Interviewer: The target is bacterial tRNA (guanine-N(7)-)-methyltransferase: MTPDVGLVGGRIEERVRHAKVPPLDLPHVLAPFRRESDRAPFLDFVAQRPLHLEIGFGRPHHLCDLAAQHPDARVLGFEIRRRWVRAADRRAAREGLDNLRAVEGDARPYIEQLVAPSSVEAVYILFPDPWWKKRHHKRRVFQPAFIETLGERLVPGGMLIVKTDVEAYADLIVEQFLELEGWELAGTSHADPTIAALPRSHREKKCIELGIPTYSFRFVREAR

The starting minibinder is: MLKEILEALEELMDKIKELEKEFQKLFVEQEIKAEKGDEEAKENAKKLKKILDILEESKFVAYRIYFKLLPIYEKEKEEEENG

Here is the predicted structure of the unmutated complex.
Amino acid sequence: MTPDVGLVGGRIEERVRHAKVPPLDLPHVLAPFRRESDRAPFLDFVAQRPLHLEIGFGRPHHLCDLAAQHPDARVLGFEIRRRWVRAADRRAAREGLDNLRAVEGDARPYIEQLVAPSSVEAVYILFPDPWWKKRHHKRRVFQPAFIETLGERLVPGGMLIVKTDVEAYADLIVEQFLELEGWELAGTSHADPTIAALPRSHREKKCIELGIPTYSFRFVREAR
Amino acid sequence: MLKEILEALEELMDKIKELEKEFQKLFVEQEIKAEKGDEEAKENAKKLKKILDILEESKFVAYRIYFKLLPIYEKEKEEEENG
């Protein structure tokens, strides 16, 4: 079940090795494209189930709380901002979260190249940037090709949790999933017990404190 | 008028993102030095952390204003075109 790490993986590894700022070398951080020897720890971590992924975790509140809530699962987070990856590592060390790992970078190449089909129980995408300017729409995380990839990586019955505080973006996200096969919108808002049981991210807590509405969705990958 | 305000908010958020990138680099550099025992870097990292928190809050405020105004602008634009 090892993913094919072909030529695309090699180009990414080259960029990381030549980056002006070297990749992080911390106990709870994985960098599978840094060196060939760094790939096996990533592959071993994602080979165990249950596996939960958080894409763009920001302040690592939800990521770390999720790992503490599910000690029998592996929780892997992706974040481009080094500050937050370092914060996740420090909190994981302080709280003994041996089941948590973080990756500094865009989640897409890691998921596409190194995560096996039907191996992920849940994916969390919380408060992603809406990229409302038309010229920026390509930066949106909910591209059809990426949604298809997530569906392939999720187990049958696996879930994708999405939260946003932008109503127009919430509408666009639901419309995209309605146009795709293989997904069921299984729950919305805190009326859904699965959503209600999730830890709250820093952004969600702030929205609650300020009375700002949020829009939450549980999409489930349908059995084939 | 409302269009110009929305554009100004977009520009503001973009500039805050640019500042965040620069201050994040400085913060991480000082944090690494502090881990190696540099006491001046430890104090610098504390100051930079506060600056980054302020920038994040400022971006969030601008974001909230923007998305409260956007539907009003879109409705007014539609009414003008349909009227």

Designer: All structures and outcomes here come from comparing computed models, not from measurements.

Interviewer: Binder E57 forms a salt bridge with target K206, and F60 rests against target R203, K206 and I212. Would E57Y with F60M make a stronger or weaker binder?

Designer: Far weaker, by prediction. No reliable bound arrangement emerges. Losing both a charge pair and a broad aromatic contact may explain it, though their effects can't be separated.

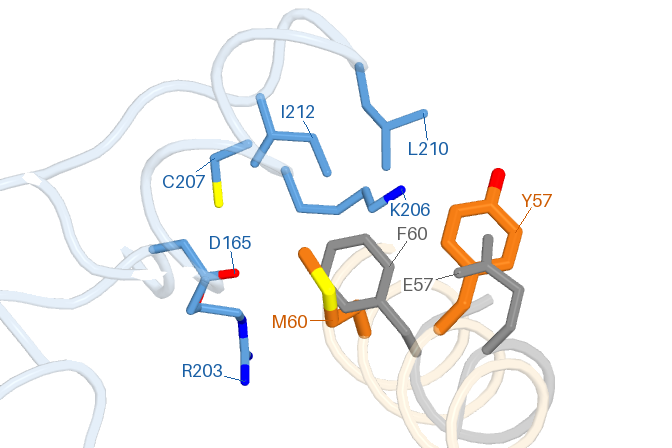
F60M and E57Y near target R203, K206 and I212, with old side chains gray, new ones orange and target residues blue. Throughout, dashed lines are the polar contacts of just the one model drawn; only those that persist from model to model count as bonds in the text.

Interviewer: Binder E31 pairs with target R86 and R90. What is the expected effect of E31Y plus F60E, which replaces that same ring?

Designer: Binding is expected to diminish greatly, and the binder's placement becomes uncertain. Tyrosine lacks the charge that suits those arginines, and glutamate probably replaces the ring's packing poorly.

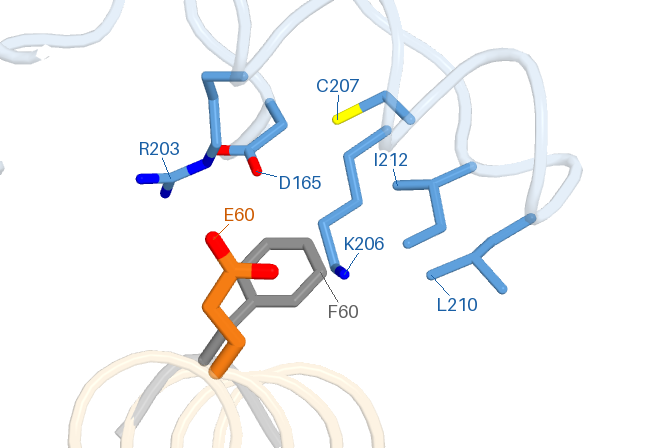
F60E laid onto the earlier design's pose, near target R203, K206 and I212.

Interviewer: Binder Q24 touches target R81 and R83, and F27 lies against that same R83. Is binding preserved with Q24Y and F27E?

Designer: No, predicted binding is reduced. Y24 meets target R81 and R82, hydrogen-bonding to the latter's backbone, while E27 finds no lasting partner. The binder shifts, gaining contacts with target V21 and R83, but its E31 loses both salt bridges, which may outweigh the gains.

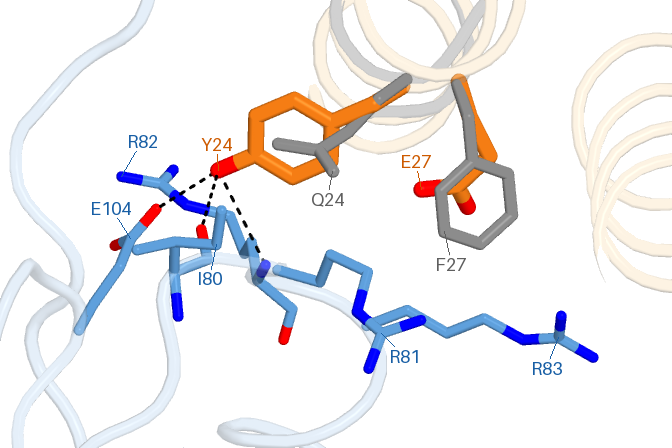
Q24Y and F27E near target R81, R82 and R83, with the old binder laid onto the new pose.

Interviewer: How do F27M and E31Q change affinity, given the ring on target R83 and the bridges to target R86 and R90?

Designer: They probably lower it sharply, leaving no dependable model of the complex. Glutamine keeps glutamate's shape without its charge, and methionine lacks a flat face for arginine. Either loss could matter.

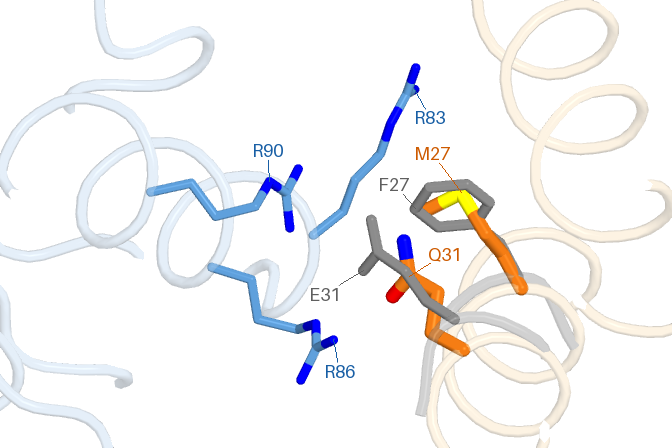
E31Q and F27M laid onto the earlier design's pose, near target R83, R86 and R90.

Interviewer: Binder E56 bridges to target R59. If I introduce E56V, with F27Y at the contact with target R83, does binding go down?

Designer: Yes, it drops steeply in the prediction, with no clear docking position. Tyrosine keeps the ring, so I suspect the lost charge, but neither edit is isolated.

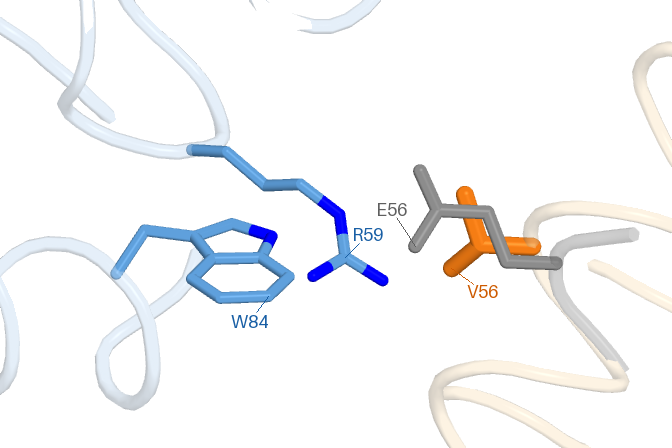
E56V laid onto the earlier design's pose, near target R59 and W84.

Interviewer: Binder R64 leans on target I212. Would R64H be stronger or weaker?

Designer: Stronger, as modelled, so it carries forward. H64 still touches target I212 and adds packing and a hydrogen bond with target D165. Binder F60 also gains target C207 and L210. The compact ring probably allows a closer fit.

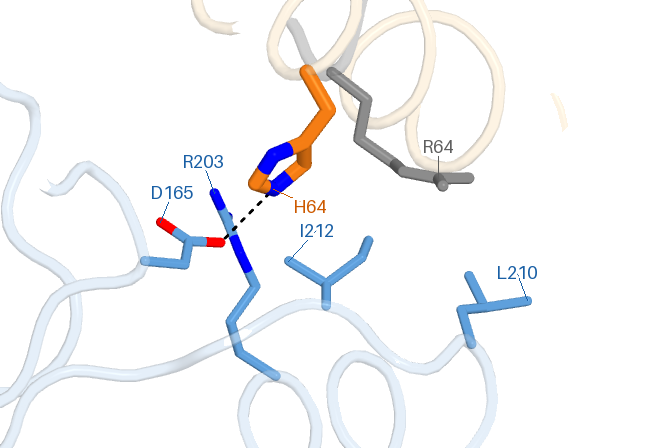
R64H near target D165, R203, L210 and I212.

Interviewer: Binder Q24 now touches target R81, and F67 sits against target P130, W132 and V166. What should Q24D with F67W do?

Designer: They are expected to enhance binding, and both join R64H in the best design so far. D24 forms a salt bridge with target R81 and touches R83, while W67 keeps the old ring's partners. The added charge pair, the broader ring or both could be responsible.

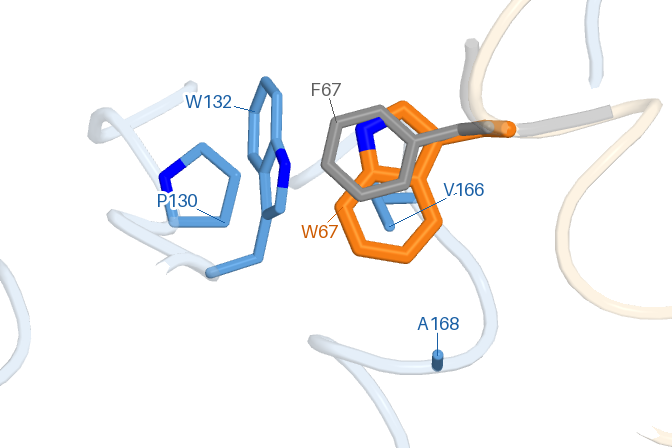
F67W near target P130, W132 and V166.

Interviewer: Binder M13 and K25 have no steady hold on the target. Is binding preserved with M13L and K25E?

Designer: Yes, essentially preserved in the model. L13 reaches target W132, apparently to little benefit, and E25 stays unengaged. Neither is kept.

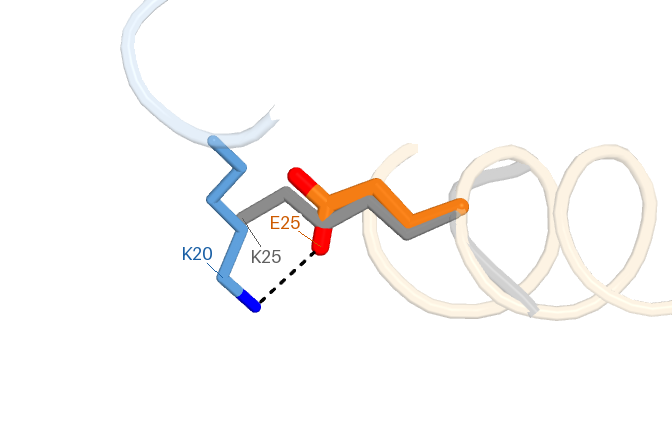
K25E near target K20.

Interviewer: Binder Y73 also lacks a stable contact. How does Y73W change affinity?

Designer: It probably leaves it unchanged. The larger ring finds no partner either, which may be why, and Y73 stays.

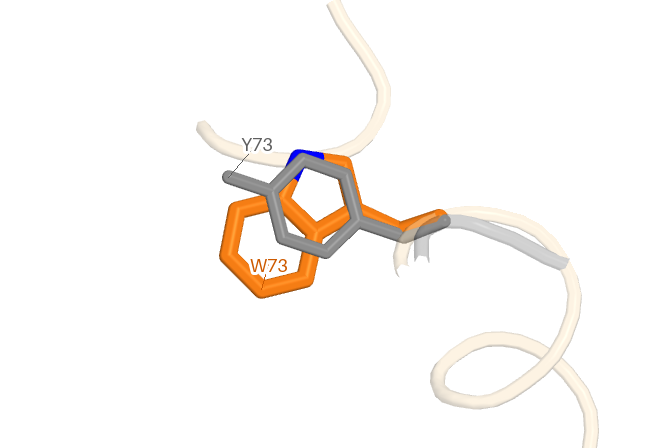
Y73W, with no target residue close enough to draw.

Interviewer: Binder E35 pairs with target R86, and L52 lies against target R83. If I introduce E35M and L52F, does binding go down?

Designer: Yes, predicted binding falls a long way. M35 only grazes target R86, while F52 still meets target R83. Binder D24 loses target R81 and R83, binder V28 loses target R86, and binder K49 comes near the like-charged target R90. Lost charge and added bulk may together unsettle this arginine patch.

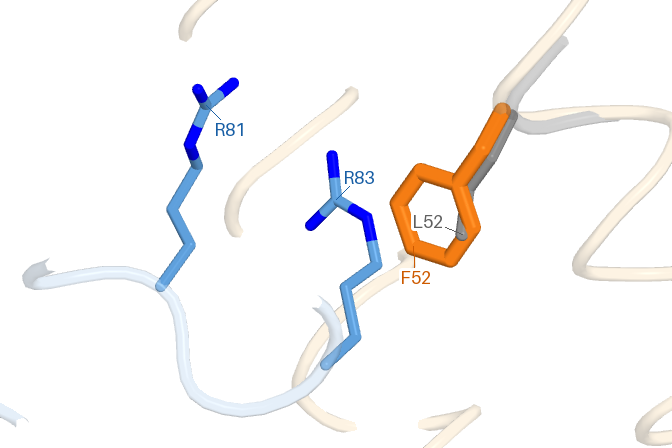
L52F near target R81 and R83.

Interviewer: Back to binder M13, which has no lasting contact. Is M13L alone stronger or weaker?

Designer: Neither; the prediction is comparable to before. Leucine again touches target W132, but that contact seems dispensable, and the edit isn't adopted.

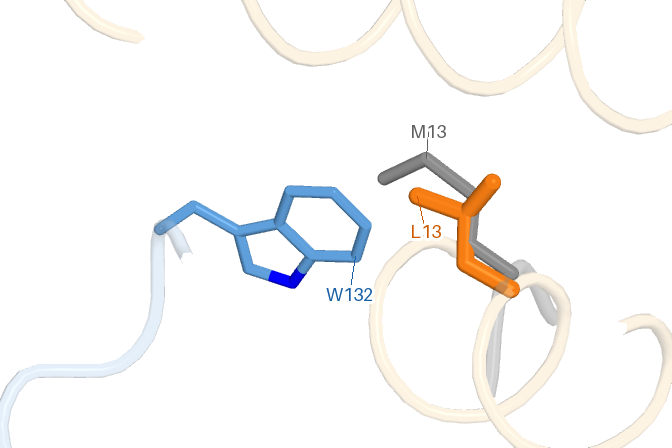
M13L near target W132.

Interviewer: What do you expect from combining M13L and Y73W, where both original residues are unengaged?

Designer: No appreciable effect on binding is expected. L13 meets target W132 and W73 stays free, with no sign that they cooperate. Both are left out.

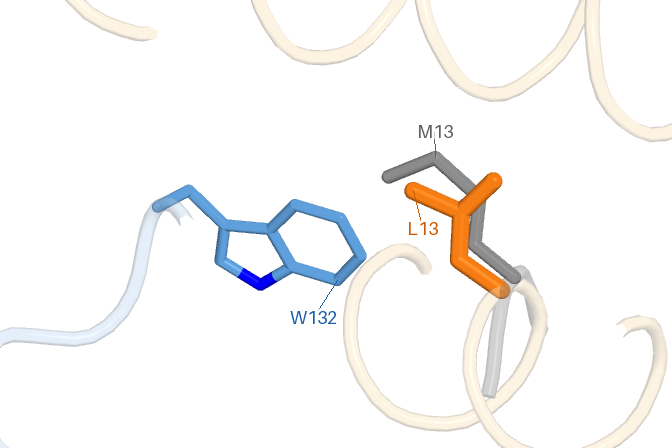
M13L in the paired variant, beside target W132.

Interviewer: Binder E7 makes no consistent target contact. Is binding preserved with E7N?

Designer: Yes, computed binding is about the same. Asparagine makes none either, so this charge seems unnecessary at the interface. The edit isn't kept.

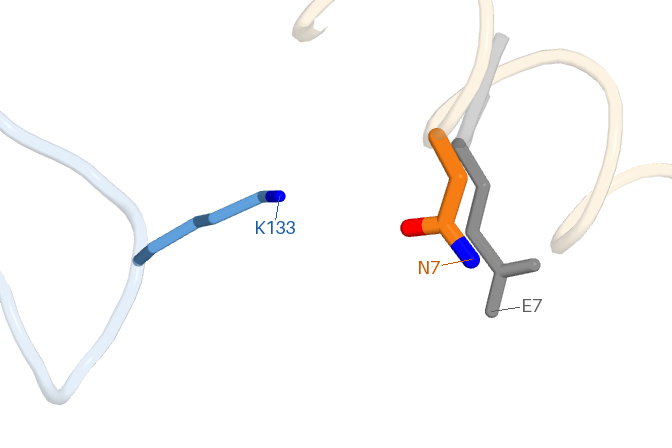
E7N near target K133.

Interviewer: Binder K3 has no target partner either. How does K3E change affinity?

Designer: Probably hardly at all, so K3 remains. Glutamate here is likely too remote to benefit from the target's positive charges.

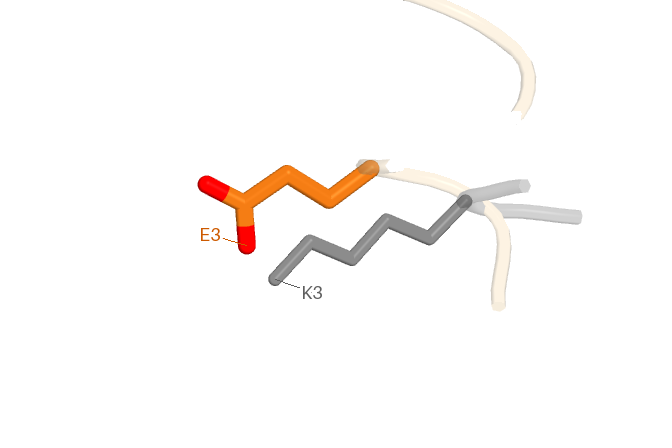
K3E, with no target residue within drawing range.

Interviewer: Neither M13 nor Q30 of the binder steadily touches the target. Does binding go down with M13L and Q30N?

Designer: No, it is predicted to hold steady. L13 finds target W132 again and N30 finds nothing, apparently leaving the main interface as it is. Neither carries forward.

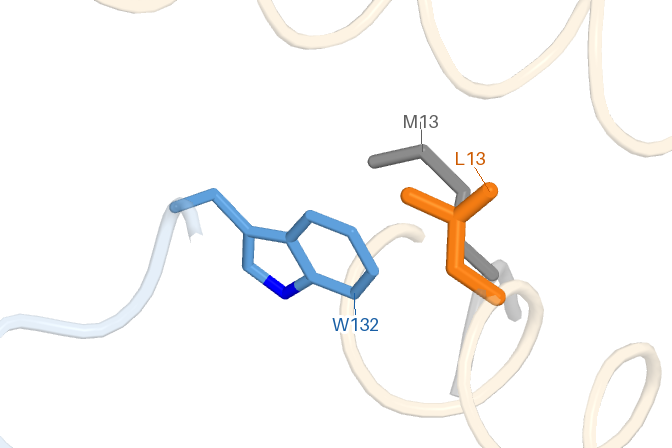
M13L alongside target W132.

Interviewer: Binder D53 bridges to target R59 and R83. Would D53E be stronger or weaker?

Designer: Neither; modelled binding is comparable, and D53 stays. Yet E53 loses both bridges and merely brushes target R59, so the contacts don't explain this result.

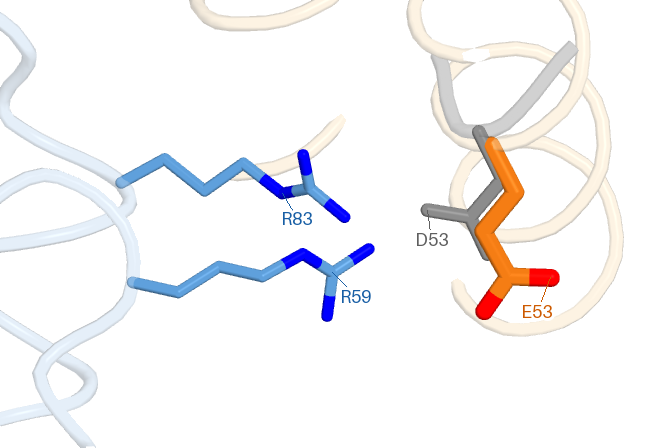
D53E near target R59 and R83.

Interviewer: Binder V28 nestles against target R82 and R86. What is the expected effect of V28M?

Designer: It is expected to diminish binding. Methionine touches the same residues, so the contacts give no clear reason. Perhaps a long, flexible chain fits less well than compact valine.

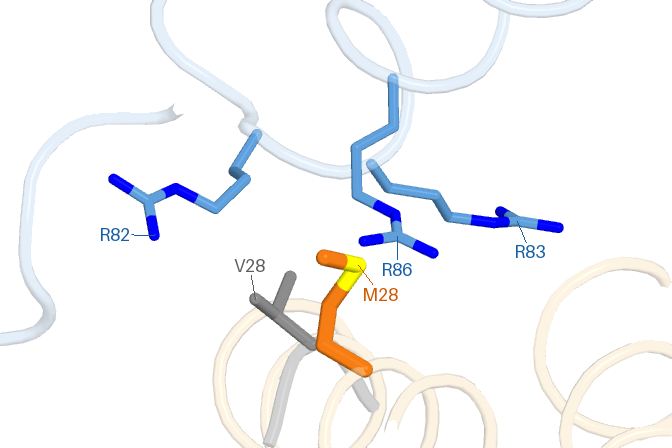
V28M near target R82, R83 and R86.

Interviewer: Binder F27 rests on target R83, and E56 pairs with target R59. Is binding preserved with F27H and E56M?

Designer: No, the prediction has it reduced. Both keep their partners, but M56 offers only packing in place of a salt bridge. That loss, or the smaller, more polar ring at 27, may account for it.

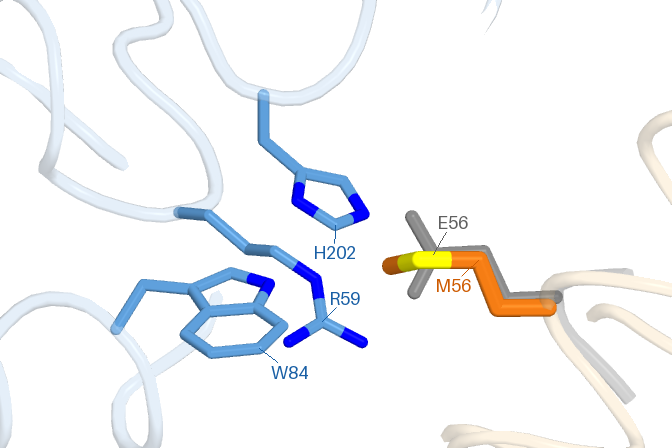
E56M near target R59, W84 and H202.

Interviewer: Which design is best overall?

Designer: The one carrying Q24D, R64H and F67W, which has a confidently modelled interface and is predicted to bind far better than the start: MLKEILEALEELMDKIKELEKEFDKLFVEQEIKAEKGDEEAKENAKKLKKILDILEESKFVAYHIYWKLLPIYEKEKEEEENG

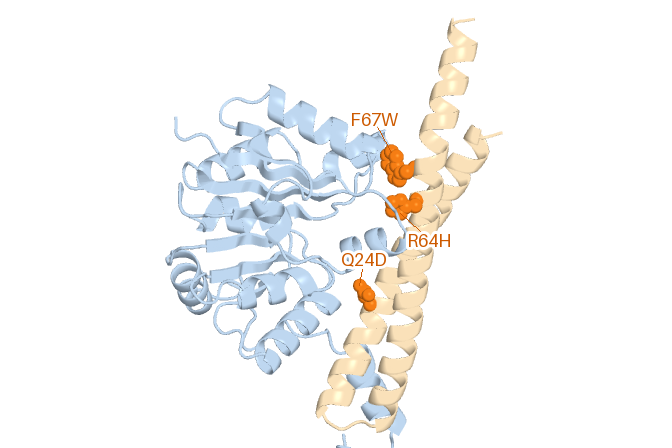
The whole final complex, with the target pale blue, the binder pale orange and side chains that differ from the start as orange spheres.

Interviewer: What does this target want from a binder?

Designer: The predictions favor acidic side chains facing its arginines: binder D24 at target R81, E31 and E35 around target R86, and E56 at target R59. Among them, they favor phenylalanine at binder position 27 and compact valine at 28.

Along the second helix, they favor rings: binder F60 against target R203, K206, C207, L210 and I212, H64 hydrogen-bonding to target D165, and W67 against target P130, W132 and V166. Binder Y63 shares that surface but is untested. Of these preferences, only those at 28 and 64 rest on single edits.

The predictions argue against lengthening binder residue 28 or trading away interface acids and phenylalanines together, although D53E is tolerated. The edits tried at binder positions 3, 7, 13, 25, 30 and 73 offer no expected gain.